The site on this target, 8-oxo-dGTP diphosphatase from Dictyostelium, is crowded with charge. Acidic and basic side chains lie among a few hydrophobic ones on helices and adjoining loops, so a binder must cover the nonpolar surface without stranding charged groups away from water. All structures and binding changes here are computed from predicted interfaces, and none is measured.

Target sequence: MKNEIKKRVEVSVGIIENDKNEILICKRNKKGDHLYGLFEFPGGKIEKDETPIDCLIRELYEEVDIILSTSTTSTATATTTPSPSNLSNHNSMIKLIEIVEFEFKEIICNIHFFKVNLQQNIKPKPKENQPMFWIKKTELNYLQFPEPNKDIIQLLNQNKI

Starting minibinder: GLYDKQLELAEELRASGMTKRETARYLFAFARSEEGKRLRAAEGLSLEQAQQLVIAVMQRVFADEDAQQ

Structure prediction before any mutation:
């Protein structure tokens, strides 16, 4: 089994901080997954033709109902839905923090970690099988995350991101 | 165009009983499909712009659910 070529997977992950300086985490509860019972940040597999940011925008809308950055696309919908510039600044606070390549047993995963800073609390909309929690940065060390998250957890705990 | 097609799809999917999240996943996948690519190319839209159109469609079709929070 030595030196077999493993499948490569690209992933985008959102490190989402609210106005209380809490981080959004979730717990994937799929039996049979080697990551079963661990905590993780919201995100998912980058699909064909997506950039890592395209993936992040899609996954966060699907999972958390977060709408990121609309400034460049408002002209495409100008006939029906003009930009709501009067309500708030929609300048998204998305910053690429780190790209981590990690070799799991079955795959090699290339994980794009993005930091997302929000101005207000978002009520998570969890499905029964995907619970979501807001947690203080200093409490992340008490939870079990997959190994590739180690650096991000340390940076958050030290309040460096 | 792409907006009108996705609006039609979203209304049909909701009427068939799909949840908001299921509907959004379908529309994002449609934007990446071969038909979605053709429609984007005809309108000069990037995938990012098409994703913003999905969100706009979703806000329109599910406005009542969003207000019932």
């Amino acid at each position: 089994m030595k030196n077999e070529i493993k499948k490569r997977v690209e992933v985008s992950v959102g490190i989402i901080e609210n106005d209380k300086n809490e981080i959004l985490i979730c717990k994937r509860n799929k039996k049979g997954d080697h990551l079963y019972g661990l905590f993780e940040f919201p995100g998912g597999k980058i699909e064909k033709d997506e950039t890592p940011i395209d993936c992040l925008i899609r996954e966060l809308y699907e999972e958390v109902d977060i709408i990121l950055s609309t400034s460049t696309t408002s002209t495409a919908t100008a006939t029906t839905t003009p930009s709501p510039s009067n309500l708030s600044n929609h300048n998204s606070m998305i910053k690429l923090i780190e790209i981590v390549e990690f070799e799991f047993k079955e795959i090699i995963c290339n994980i794009h970690f993005f930091k997302v800073n929000l101005q207000q609390n978002i009520k998570p909309k969890p499905k029964e099988n995907q619970p979501m929690f807001w947690i203080k940065k200093t409490e992340l060390n008490y939870l079990q995350f997959p190994e590739p998250n180690k650096d991000i957890i340390q940076l958050l705990n030290q309040n460096k991101i | 165009g792409l907006y009108d097609k996705q609006l039609e799809l979203a209304e049909e999917l909701r009427a068939s009983g799909m949840t908001k999240r299921e509907t959004a996943r379908y529309l994002f996948a449609f934007a990446r499909s071969e038909e979605g690519k053709r429609l984007r190319a005809a309108e000069g839209l990037s995938l990012e712009q098409a994703q913003q159109l999905v969100i706009a469609v979703m806000q329109r079709v599910f406005a009542d659910e969003d207000a019932q929070q």

The binder engages through helices 2 and 4. Each mutant carries one binder replacement and is compared with the incumbent, the best design up to that point.

## Tyr3Phe

The predicted effect of Tyr3Phe on binding, judged against the incumbent, is neutral. Binder Tyr3, in helix 1, only grazes target Thr80, and phenylalanine makes no lasting contact. The hydroxyl appears dispensable.

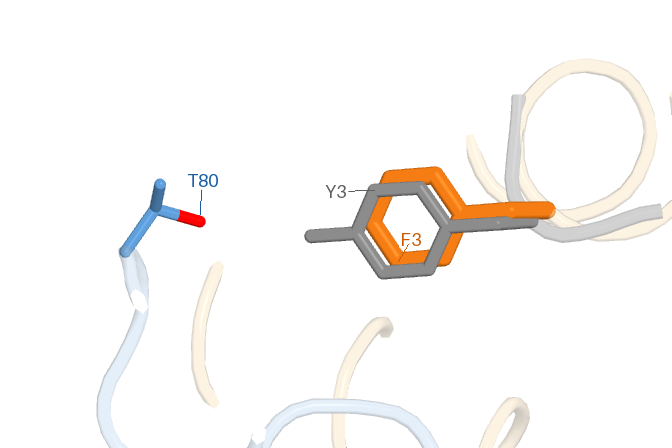
Tyr3Phe near target Thr80, with the old side chain gray, the new one orange and target residues blue. Each close-up shows one of several predicted models, with close polar atoms joined by dashes; the text follows the consensus of the predictions, so the two can differ.

## Phe28Val

Benchmarked against the incumbent, Phe28Val ranks lower for predicted binding. Binder Phe28, in helix 2, rests against target Arg58, Tyr61 and Glu62. With valine the binder cannot be placed reliably. A short, branched side chain probably cannot span the surface that the ring covers.

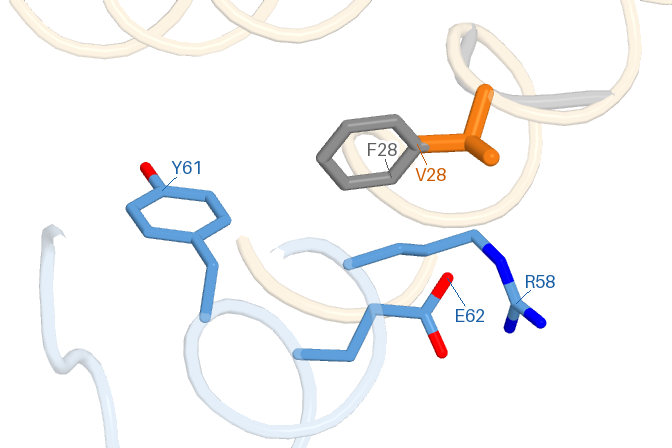
Phe28Val laid onto the earlier design's pose, with target Arg58, Tyr61 and Glu62.

## Phe28Met

Phe28Met is predicted to be strongly affinity-lowering. Methionine is hydrophobic and longer than valine, yet the docking is again uncertain. Hydrophobicity alone seems insufficient beside target Arg58 and Tyr61, whose flat groups suit an aromatic partner.

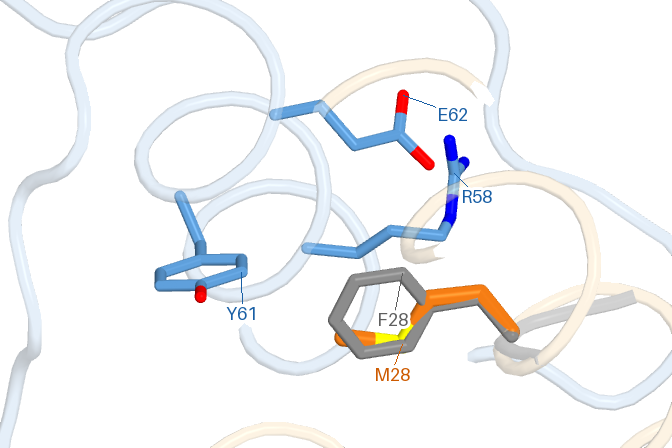
Phe28Met laid onto the earlier design's pose, with target Arg58, Tyr61 and Glu62.

## Tyr3Trp

For Tyr3Trp, predicted affinity shows no real departure from the incumbent. The larger ring gives up the faint touch on target Thr80 and finds no stable partner, suggesting that this position lies outside the working interface.

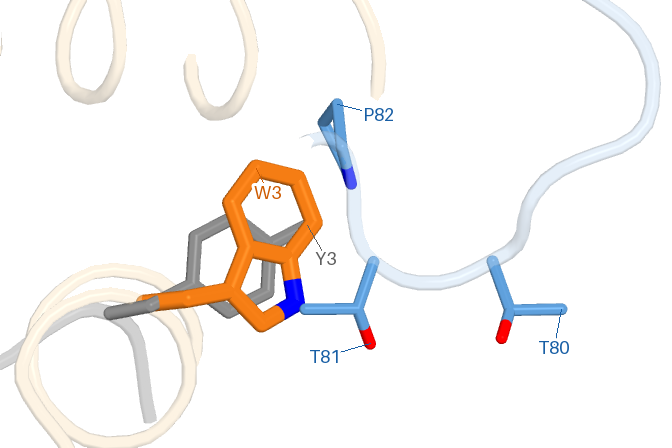
Tyr3Trp with target Thr80, Thr81 and Pro82.

## Phe28Trp

Predicted binding with Phe28Trp worsens sharply. Tryptophan keeps an aromatic face, but no dependable complex emerges. The space among target Arg58, Tyr61 and Glu62 may not accept a fused ring.

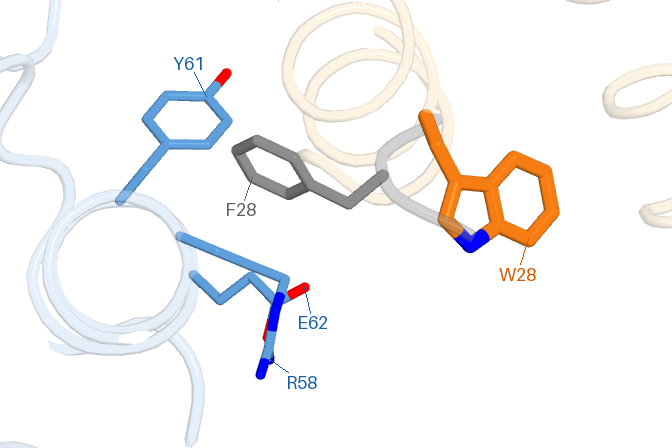
Phe28Trp with target Arg58, Tyr61 and Glu62.

## Phe28Tyr

The computed effect of Phe28Tyr on binding is a large reduction. A single added hydroxyl leaves the binder without a well-defined position. It may crowd the target or be buried without a partner, though there are no reliable contacts to settle which.

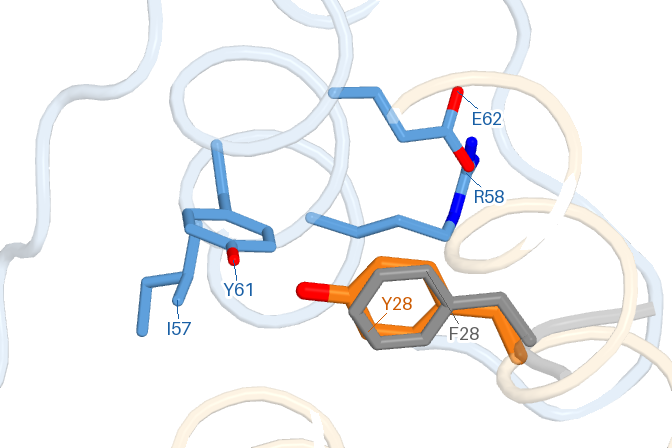
Phe28Tyr with target Ile57, Arg58, Tyr61 and Glu62.

## Glu48Arg

Set against the incumbent, Glu48Arg ranks higher for predicted binding. Binder Glu48, in helix 4, holds a negative charge close to target Asp54. Arginine forms a salt bridge there and lies against target Ile53 and Ile57, while binder Gln51 gains a hydrogen bond to target Glu50. Relief of repulsion and new nonpolar contact are both plausible causes. This mutant becomes the incumbent.

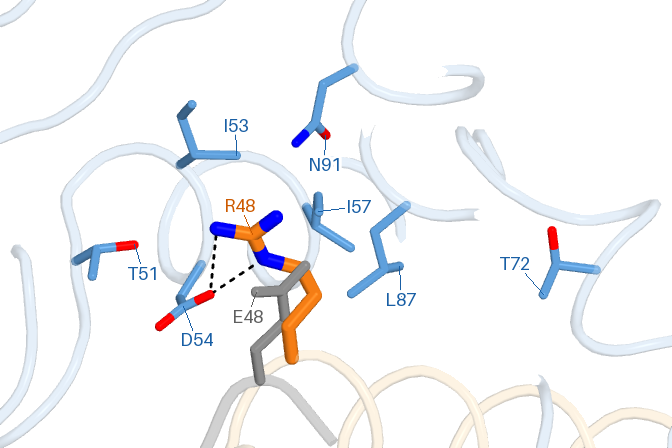
Glu48Arg with target residues including Thr51, Ile53, Asp54 and Ile57.

## Lys37Tyr

Lys37Tyr is expected to lower affinity. Binder Lys37, in helix 3, forms a salt bridge with target Asp49, although it also sits near target Lys48. Tyrosine holds no consistent contact, so the lost attraction apparently outweighs any repulsion removed. Lysine stays.

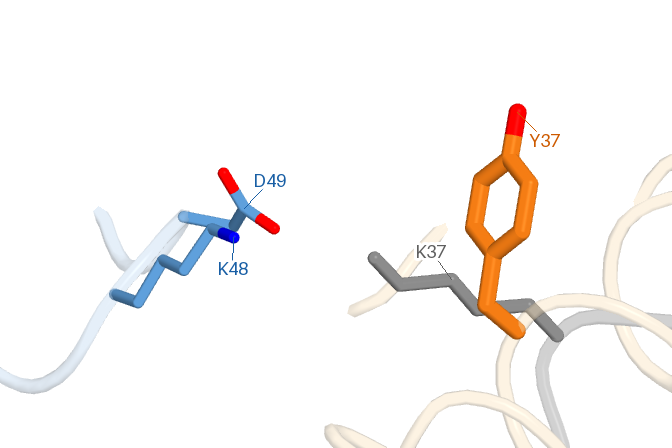
Lys37Tyr with target Lys48 and Asp49.

## Gln49Thr

Modelled affinity for Gln49Thr is about level with the incumbent. Binder Gln49, in helix 4, only brushes target Pro84 and Leu87, and the shorter threonine has no persistent partner. Those marginal contacts seem to matter little, and glutamine is retained.

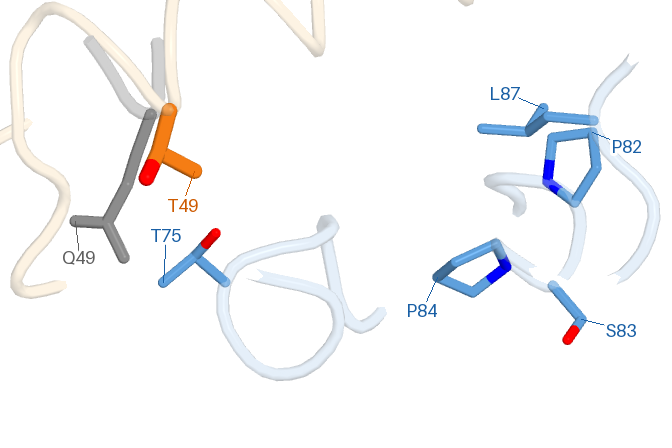
Gln49Thr with target residues including Pro82, Pro84 and Leu87.

## Gln52Phe

Predicted binding with Gln52Phe improves. Binder Gln52, in helix 4, meets target Leu87, whereas phenylalanine also reaches target Ile57 and His90. The ring probably buries this largely nonpolar patch better than an amide can. The new incumbent is Glu48Arg+Gln52Phe.

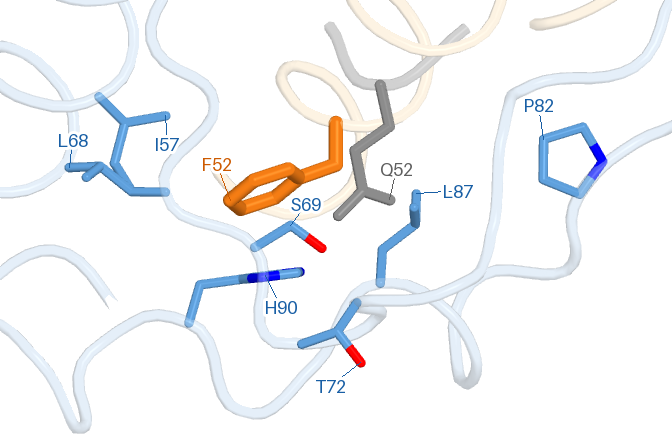
Gln52Phe with target residues including Ile57, Leu87 and His90.

## Ala24Glu

The modelled effect of Ala24Glu on binding is a steep reduction. Binder Ala24, in helix 2, sits against target Tyr61, and with glutamate the arrangement of the complex becomes uncertain. A larger, charged group probably fits poorly here, especially with target Glu62 nearby.

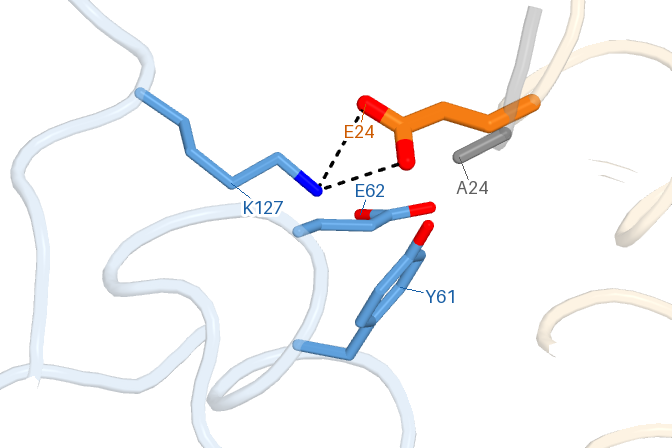
Ala24Glu with target Tyr61, Glu62 and Lys127.

## Phe52Asn

Compared with the incumbent, Phe52Asn ranks lower for predicted binding. The ring's contacts with target Ile57, Leu87 and His90 give way to a glancing one with target Ser69. The binder shifts, and its Gln49 leaves target Pro84. This supports a need for nonpolar bulk at position 52, so phenylalanine stays.

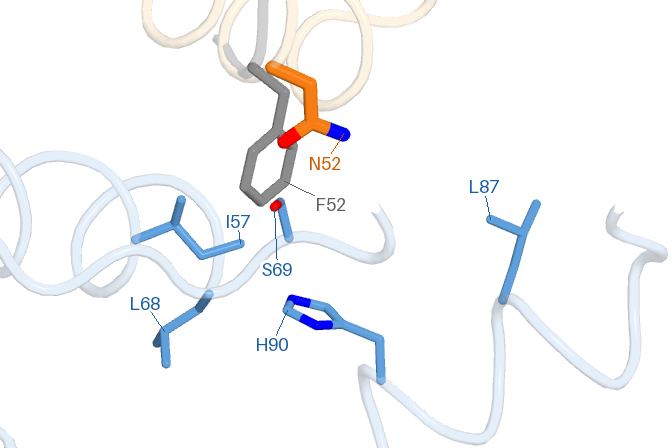
Phe52Asn with target Ile57, Leu68, Ser69, Leu87 and His90.

## Gln51Tyr

Gln51Tyr is predicted to enhance affinity. Binder Gln51, in helix 4, hydrogen-bonds to target Glu50 and to the backbone of target Asp54. Tyrosine gives up the backbone bond, keeps the one to Glu50 and spreads across target Glu50, Asp54 and Arg58. Elsewhere, binder Arg21 gains a salt bridge with target Glu128, and binder Gln49 loses contact with target Pro84. A broad ring with a polar tip plausibly suits this charged surface. The replacement joins the incumbent.

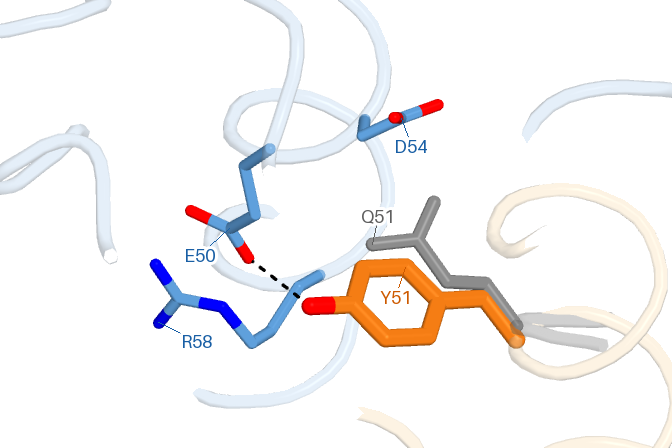
Gln51Tyr with target Glu50, Asp54 and Arg58.

## Phe28Pro

For Phe28Pro, predicted affinity declines far below the incumbent. Proline still meets target Arg58 but loses target Tyr61 and Glu62, and it may also distort helix 2. Binder Leu53 now touches target Pro82, and binder Asp66 moves away from the like charge of target Asp65, but these changes evidently do not compensate.

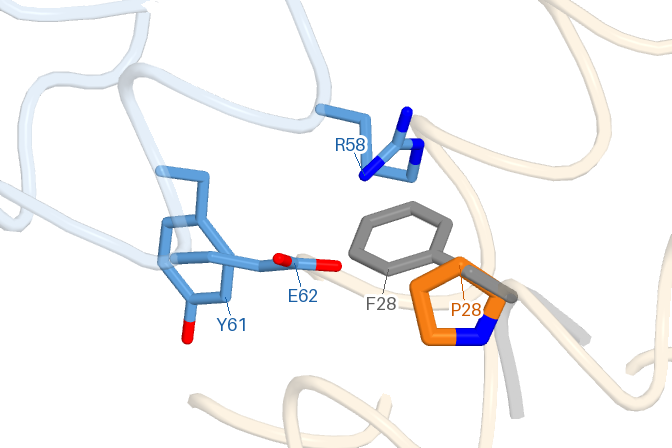
Phe28Pro with target Arg58, Tyr61 and Glu62.

## Arg48Met

Predicted binding with Arg48Met holds. Methionine keeps the contacts with target Ile53 and Ile57 but loses the salt bridge to target Asp54 and a hydrogen bond to target Thr51. The earlier gain therefore probably owes more to removing the acid and covering the isoleucines than to the ion pair. Arginine remains in the incumbent.

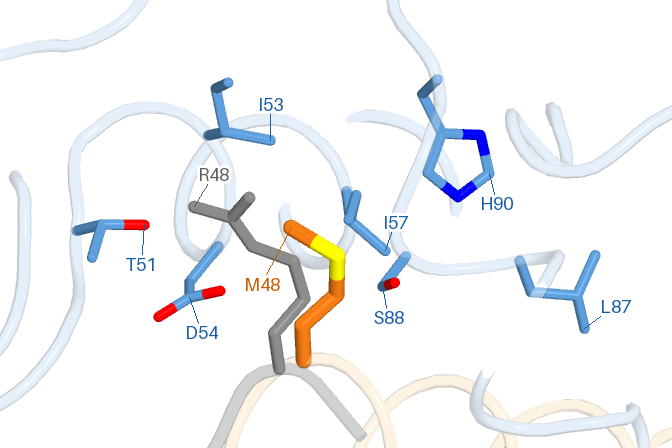
Arg48Met with target residues including Thr51, Ile53, Asp54 and Ile57.

## Phe28Glu

The expected effect of Phe28Glu on binding is a large reduction. Glutamate could in principle pair with target Arg58, but it removes the ring beside target Tyr61 and brings negative charge toward target Glu62. No trustworthy placement of the binder results.

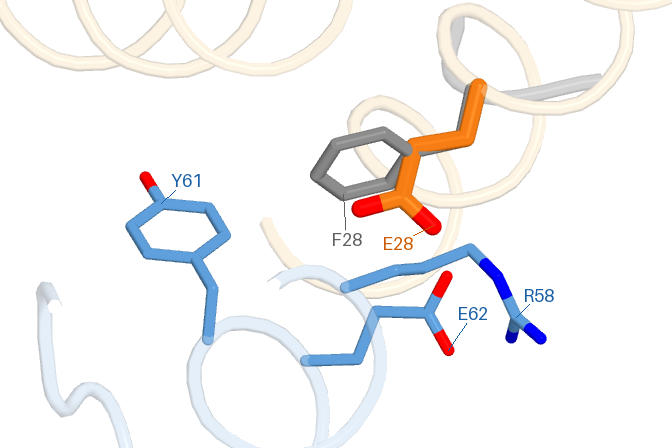
Phe28Glu laid onto the earlier design's pose, with target Arg58, Tyr61 and Glu62.

## Met58Val

Benchmarked against the incumbent, Met58Val ranks about equally for predicted binding. Both side chains touch target Tyr61 from helix 4. Binder Gln59 gains a hydrogen bond to that tyrosine and binder Asp66 a salt bridge with target Lys125, while binder Arg21 loses its bridge to target Glu128. These changes may offset one another, and methionine is kept.

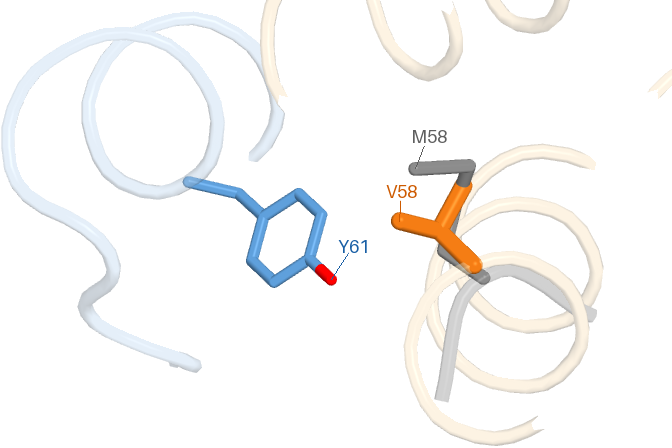
Met58Val with target Tyr61.

## Leu53Tyr

Leu53Tyr is predicted to preserve affinity. Binder Leu53, in helix 4, has no sustained target contact, whereas tyrosine lies against target Pro82 and Pro84. The added contacts do not explain the unchanged result, and the replacement is not carried forward.

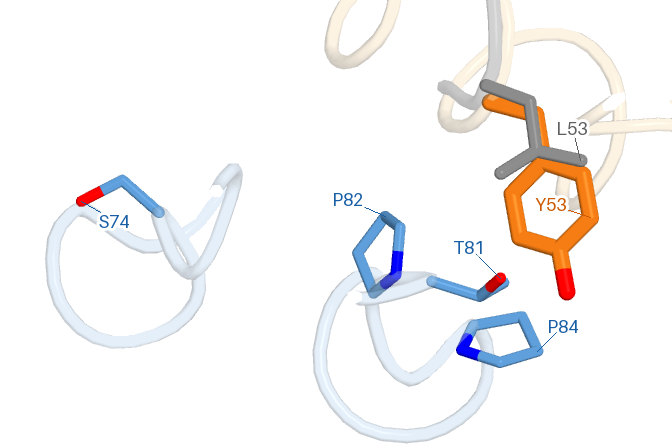
Leu53Tyr with target Ser74, Thr81, Pro82 and Pro84.

## The resulting design

The best design is Glu48Arg+Gln51Tyr+Gln52Phe, with all three replacements in helix 4. Its predicted binding is far better than that of the start, and its interface is modelled with confidence. In this complex binder Phe52 contacts target Ile57, Ser69 and His90.

Final sequence: GLYDKQLELAEELRASGMTKRETARYLFAFARSEEGKRLRAAEGLSLRQAYFLVIAVMQRVFADEDAQQ

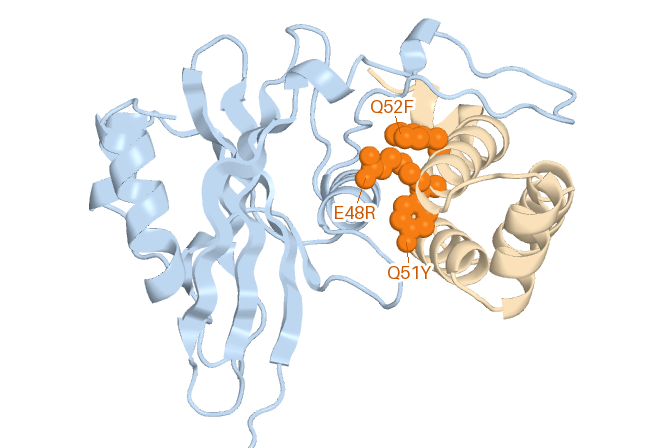
The whole final complex, with the target pale blue, the binder pale orange and the side chains that differ from the start as orange spheres.

## What the target wants

The predictions favor a close fit around target Tyr61. Binder position 28 needs phenylalanine, which outperforms every alternative tried, including the other aromatics. Alanine suits position 24, although glutamate is the only comparison, and position 58 accepts methionine or valine.

Along helix 4, they favor covering the target's Glu50 to Arg58 stretch. That means a long, nonacidic side chain such as arginine or methionine at binder position 48, tyrosine at 51 and a hydrophobic ring at 52. Binder Lys37 is worth keeping, although its bridge to target Asp49 is not seen in the final model. Binder Lys20, Arg21, Arg25 and Arg32 pair with target Asp65, Glu128, Glu62 and Glu50 respectively, but their individual contributions are untested.

The replacements tried at binder positions 3, 49 and 53, beside the target's threonine- and proline-rich stretch, bring no predicted gain. The changes to avoid are acids at binder positions 24 or 48, a small polar residue at 52, and replacing Phe28.